# Shaping a minibinder against Cas2

A methionine lies on a strand of Cas2, close to a leucine and a valine, offering a binder a greasy patch with charged residues around it. The target is this CRISPR-associated endonuclease from Sphaerotilus, and the binder is an 86-residue miniprotein that meets it mainly through two helices.

Target sequence: MKPRLWTLSYDISTPRRLRRVAKLAELHGERVQKSLFLCMLAHDAVTALHQRLDDTMDPDDDRALLRPICRACRNATRTQGEGGHPERQEPFWII

Starting binder: PPDAIVTFYQRGERVVADIRDKDGNTGRATLSPNLSRIIREAVELVKDGDLSEADLRFALALVAHSKFPGFNLSNAEYDISALLSQ

Every structure and binding effect here comes from a prediction model, so treat them as plausible estimates that nobody has measured. Each round makes substitutions in the binder and compares the result with the baseline, the leading design at that point.

## L35F, D48A and D55E

What do L35F, D48A and D55E do together? The binder's Leu35 rests against the target's Glu30 and Val32, and Asp48 forms a salt bridge with target Lys2. Asp55 lies against the target's Ile69 and Cys70 and hydrogen-bonds to its Arg71 backbone.

Predicted affinity falls sharply, and the variant has no reliable placement. Losing a charge pair while enlarging two contact residues may be too much, though their effects cannot be separated.

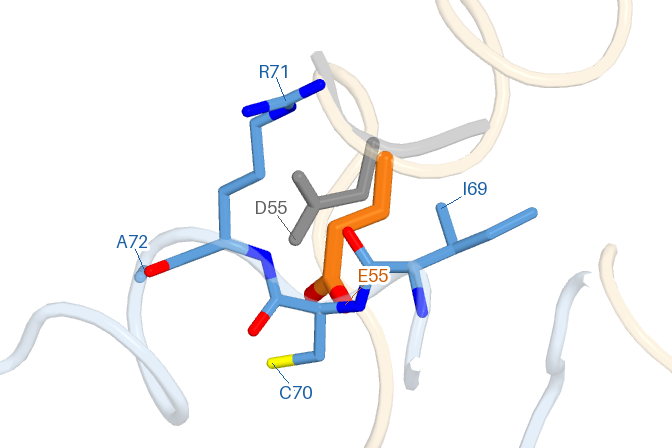
D55E, overlaid on the earlier design's pose near Ile69, Cys70 and Arg71, with the old side chain gray, the new one orange and target residues blue. Dashes in these pictures mark polar contacts in a single prediction; the discussion ignores those that don't recur across predictions.

## E41M and H65R

How does the binder respond to E41M and H65R? Glu41 in its first helix leans on the target's Met40, while His65 in the second only grazes target Gln33.

Predicted binding is essentially unchanged, and the baseline stays. Both new side chains keep their predecessors' contacts, although the binder's Leu51 leaves target Cys70. Pairing methionine with methionine brings no evident gain.

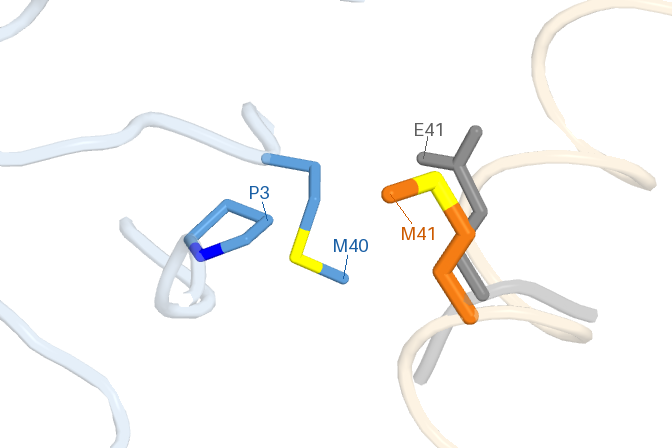
E41M beside the target's Pro3 and Met40.

## D48L and D55P

What if D48L and D55P replace the aspartates that engage the target's Lys2 and its stretch from Ile69 to Arg71?

The modelled interface deteriorates, so neither is kept. Leu48 finds no lasting partner, and Pro55 retains only target Ile69. The binder's Ala42 and Asp50 gain contacts, but Glu41, Leu51 and Leu62 lose some. Neither new side chain can hydrogen-bond, and proline may also strain the second helix.

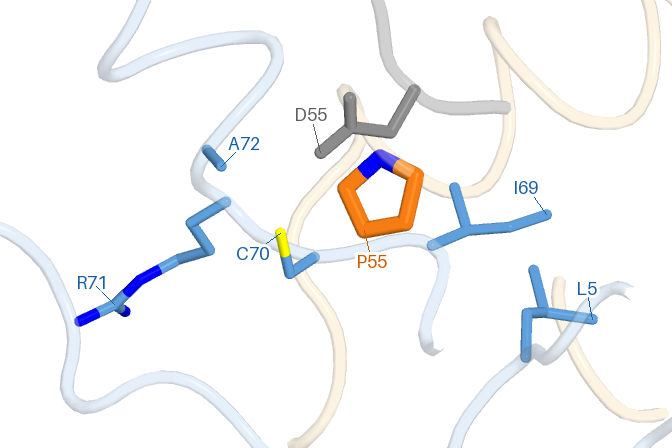
D55P with the target's Leu5, Ile69, Cys70 and Arg71.

## L45V and S66Y

Where do L45V and S66Y lead? The binder's Leu45 touches target Met40, and Ser66 hydrogen-bonds to the backbone of target Val32.

This variant is predicted to bind far more weakly, with no trustworthy docking position, and is dropped. Valine may fall short of the methionine, or tyrosine's rigid ring may crowd the target's strand.

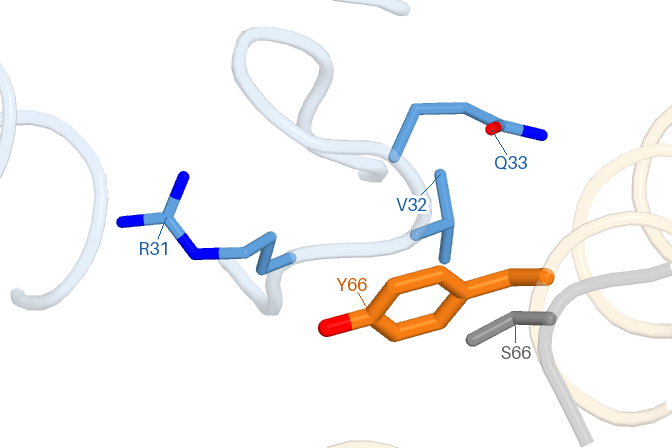
S66Y near the target's Arg31, Val32 and Gln33.

## V16I, G27A and H65R

What comes of combining V16I, G27A and H65R? Val16 and Gly27 sit in binder strands without stable target contacts, and His65 brushes target Gln33.

Predicted affinity rises, and all three enter the baseline. Their contacts are unchanged, but the binder's Ser66 now also nestles against target Val32. Since H65R appeared in a neutral round, the strand substitutions may be helping, perhaps by firming up the fold.

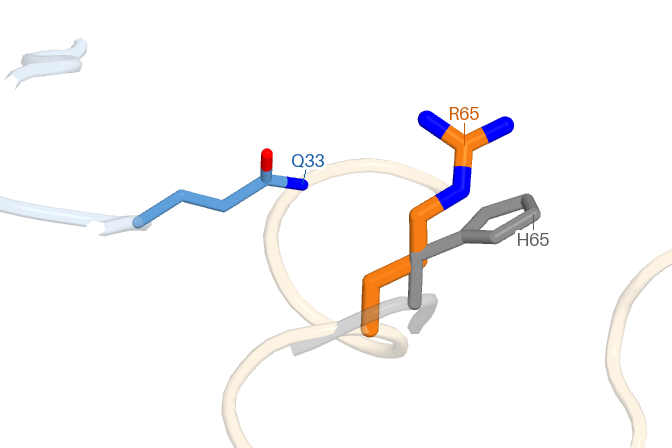
H65R next to the target's Gln33.

## N34D and L62F

How do N34D and L62F play out? The binder's Asn34 hydrogen-bonds to target Glu30, and Leu62 sits against target Leu36.

The pair is expected to hurt badly and is discarded; the model cannot settle on a complex. Aspartate would put a negative charge beside a glutamate, and phenylalanine may be too bulky for the leucine's place. Either could be responsible.

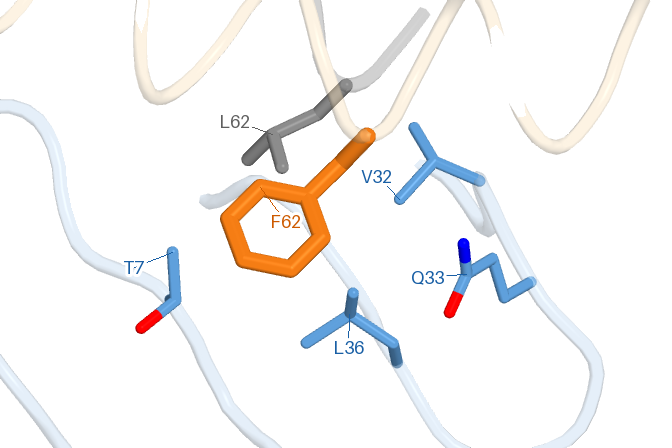
L62F among the target's Thr7, Val32, Gln33 and Leu36.

## S66K and K67E

What happens with the neighbouring substitutions S66K and K67E? Ser66 touches target Val32 and hydrogen-bonds to its backbone, whereas Lys67 has no regular partner on the target.

Together they are predicted to boost binding, and both join the baseline. Lys66 gives up the hydrogen bond but stays against Val32, and Glu67 makes no lasting contact. Lysine's long hydrocarbon stem may suit the valine, with its charge near the target's acidic Glu30, but the credit cannot be divided.

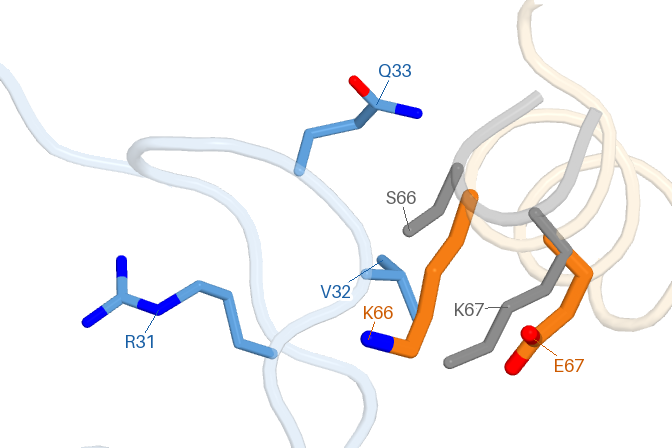
S66K and K67E alongside the target's Arg31, Val32 and Gln33.

## I39L, R65F and K66T

What is the effect of I39L, R65F and K66T? The binder's Ile39 and Arg65 skim the target's Leu38 and Gln33 respectively, and Lys66 lies along target Val32.

The modelled interface deteriorates severely, leaving the baseline as it is. Leu39 and Phe65 remain marginal, while Thr66 touches Val32 and restores the hydrogen bond to its backbone. The contacts don't explain the drop, though removing two positive charges might matter.

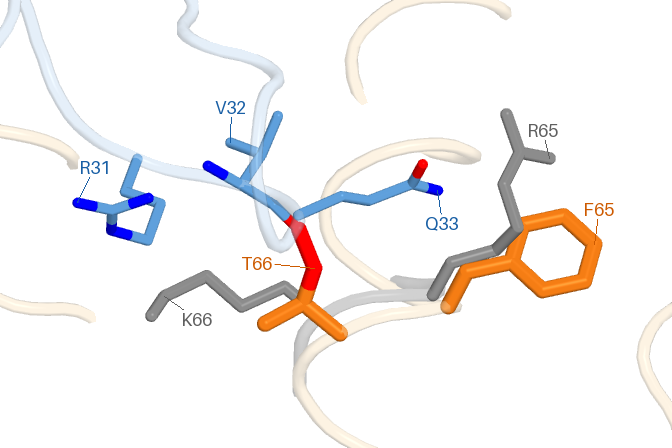
K66T and R65F facing the target's Arg31, Val32 and Gln33.

## E41M and L45F

How does the target's Met40 receive E41M and L45F? The binder's Glu41 and Leu45 both touch it, and Leu45 also reaches target Lys2.

Predicted affinity drops steeply, and the pair is set aside. Both positions keep their contacts, Phe45 adds target Pro3, and Lys66 bonds to the target's Arg31 backbone. However, the binder's Ile38 leaves target Gly29. With E41M seen earlier in a neutral round, suspicion falls on the ring, which may nudge the first helix out of place.

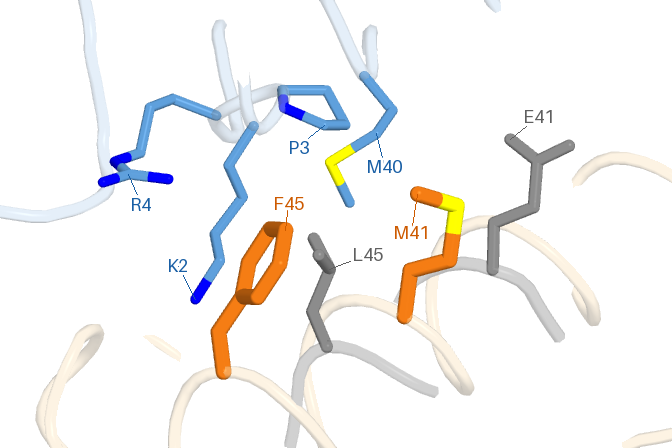
L45F and E41M with the target's Lys2, Pro3, Arg4 and Met40.

## S32A and L35E

What do S32A and L35E mean for the target's Glu30? The binder's Ser32 hydrogen-bonds to it, and Leu35 rests against it.

They are predicted to diminish binding greatly and go no further. Ala32 hardly reaches Glu30, while Glu35 stays against it. Lys66 again bonds to target Arg31, and Ile38 again loses target Gly29. Removing a hydrogen-bond donor and adding a like charge probably both sit poorly with this glutamate.

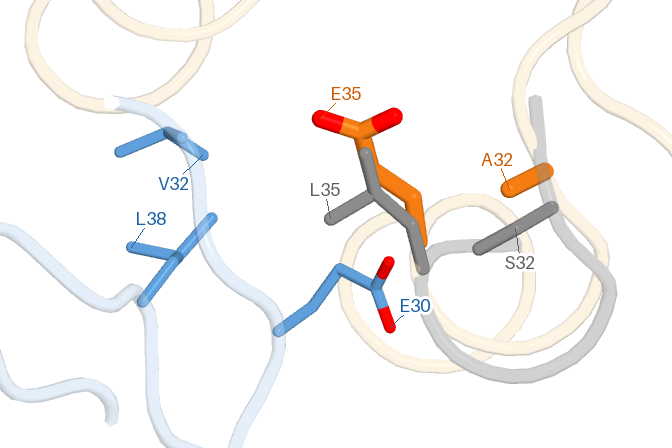
L35E and S32A near the target's Glu30, Val32 and Leu38.

## L35E and D50S

And if L35E is paired with D50S? The binder's Leu35 adjoins target Glu30, and Asp50, in the loop between the helices, makes a salt bridge with target Lys2.

Much weaker binding is predicted, so the baseline stands. Glu35 again abuts Glu30, and Ser50 bonds through the backbone to target Arg4 but lacks the salt bridge. Among other shifts, Lys66 pairs with Glu30 and Ile38 leaves target Gly29. That new charge pair seemingly cannot offset the likely repulsion and the lost bridge.

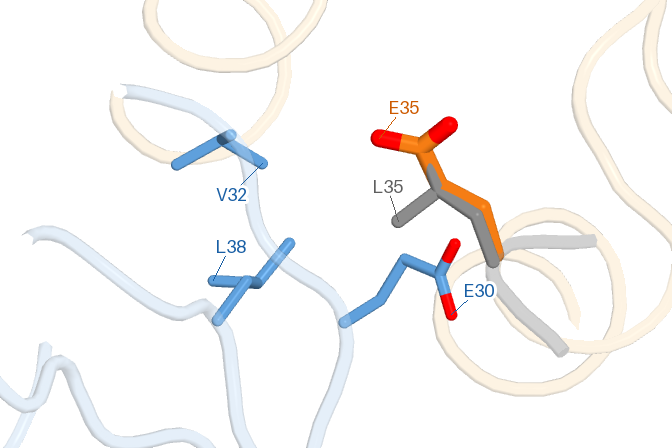
L35E beside the target's Glu30, Val32 and Leu38.

## I39V and D55E

What follows from shortening one side chain and lengthening another, with I39V and D55E? Ile39 grazes target Leu38, while Asp55 contacts the target's Ile69, Cys70 and Arg71 and bonds to the Arg71 backbone.

Predicted affinity falls, and neither is retained. Val39 loses touch with the target. Glu55 keeps the hydrogen bond, Ile69 and Cys70, but no longer nestles against Arg71, while Lys66 bonds to target Arg31. Aspartate's shorter reach may fit more snugly, though the valine could also contribute.

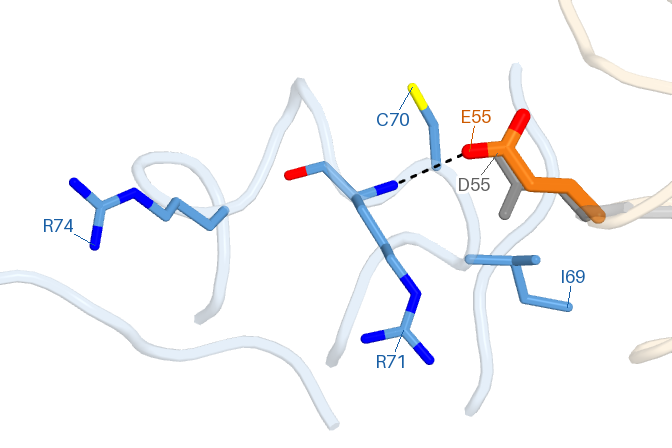
D55E with the target's Ile69, Cys70, Arg71 and Arg74.

## L35Q and E41Q

How do two glutamines fare, in L35Q and E41Q? The binder's Leu35 meets target Glu30, and Glu41 meets target Met40.

The design is predicted to bind far more weakly and is abandoned. Both contacts survive, so they offer little explanation. Glutamine is uncharged, which hints that position 35 needs leucine's nonpolar shape, beyond simply avoiding repulsion. E41Q may share the blame.

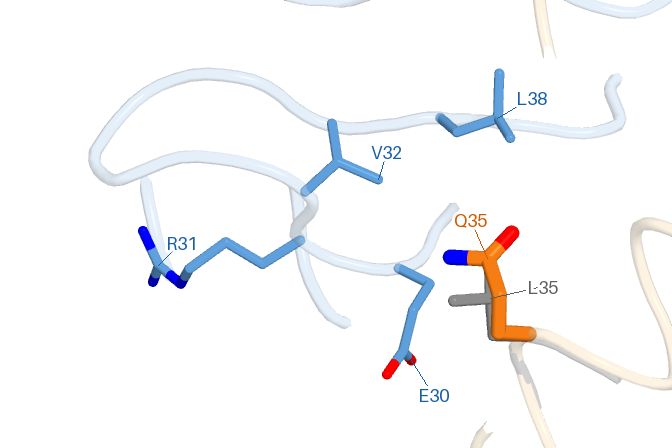
L35Q among the target's Glu30, Arg31, Val32 and Leu38.

## F58M and K66S

What changes with F58M and K66S? In the binder's second helix, Phe58 covers target Ile69 and Lys66 touches target Val32.

The substitutions are expected to hurt considerably, and the baseline holds. Met58 still reaches Ile69, and Ser66 touches Val32 and regains the bond to its backbone. As with threonine, that bond is no rescue. Lysine's length or charge may be worth more, or flexible methionine may cover Ile69 less well than a ring.

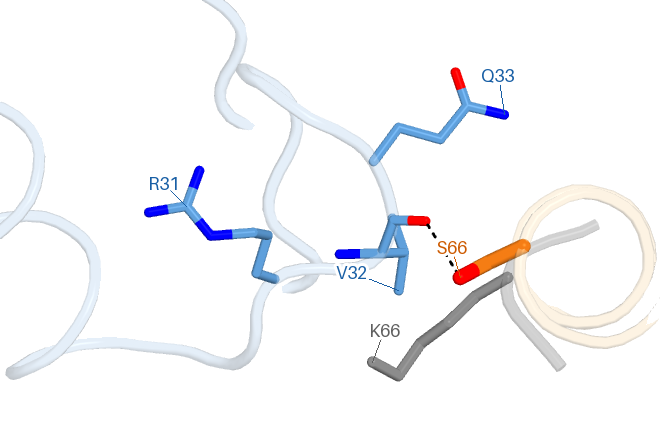
K66S near the target's Arg31, Val32 and Gln33.

## R28T and V46A

What about R28T and V46A? Neither Arg28, in a binder strand, nor Val46, in the first helix, holds a consistent contact with the target.

The modelled interface improves, and this becomes the baseline. The new residues also stay clear of the target, but Lys66 gains a hydrogen bond to its Arg31 backbone. Several weaker variants have that bond too, so the benefit may be indirect: threonine generally suits strands, and alanine suits helices.

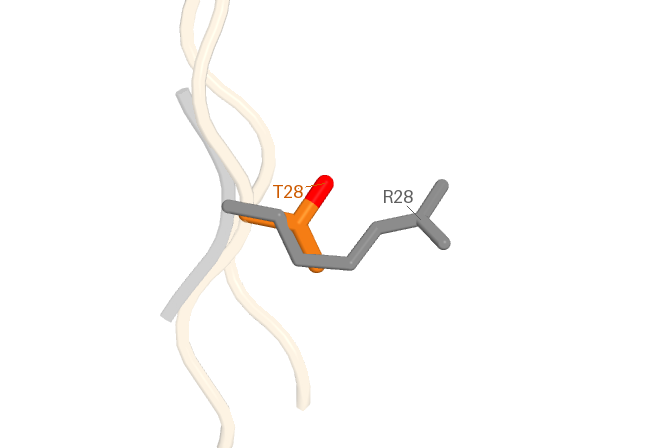
R28T, with no target residue close enough to be drawn.

## E41Q, F58Q and K66E

How do E41Q, F58Q and K66E act together? The binder's Glu41 and Phe58 touch the target's Met40 and Ile69, and Lys66 contacts target Val32 and the Arg31 backbone.

Predicted affinity plunges, and none is kept. Gln41 stays on Met40, but Gln58 scarcely reaches Ile69, and Glu66 keeps Val32 while losing the hydrogen bond. The binder's Leu35 and Leu62 gain contacts as Ile38 leaves Met40. Uncovering Ile69 and reversing a charge near target Glu30 are both plausible costs.

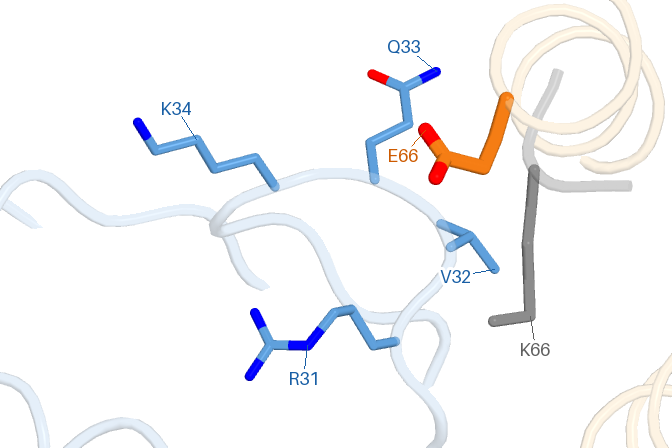
K66E with the target's Arg31, Val32, Gln33 and Lys34.

## What this target wants

The best design carries V16I, G27A, R28T, V46A, H65R, S66K and K67E. It is predicted to bind far more tightly than the starting binder, with a confidently modelled interface.

Final binder: PPDAIVTFYQRGERVIADIRDKDGNTATATLSPNLSRIIREAVELAKDGDLSEADLRFALALVARKEFPGFNLSNAEYDISALLSQ

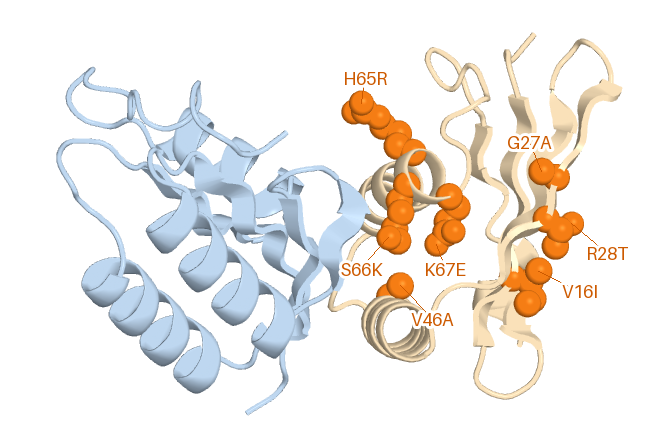
The whole final complex, with the target pale blue, the binder pale orange and side chains that differ from the start as orange spheres.

Because the substitutions come in groups, preferences at single positions are inferences. The predictions favor a nonpolar centre, with the binder's Ile38, Leu45 and Ala59 against the target's Leu38 and Met40, and aromatic Phe58 over target Ile69. Binder position 41 also touches Met40 and appears to accept glutamate or methionine.

Around the target's Glu30, they favor hydrogen-bond donors at binder positions 32 and 34, leucine at 35, and a long, positive lysine at 66 that reaches target Val32 and the Arg31 backbone. Elsewhere, binder aspartates at 48 and 50 pair with target Lys2, and one at 55 fits against Ile69, Cys70 and Arg71.

The predictions argue against placing acids near target Glu30, giving up the salt bridges to Lys2, shortening binder Lys66, or adding aromatic rings at binder positions 35, 45, 62, 65 and 66. They favor preserving the main contacts while adjusting their surroundings, since most of the retained substitutions make no lasting contact with Cas2.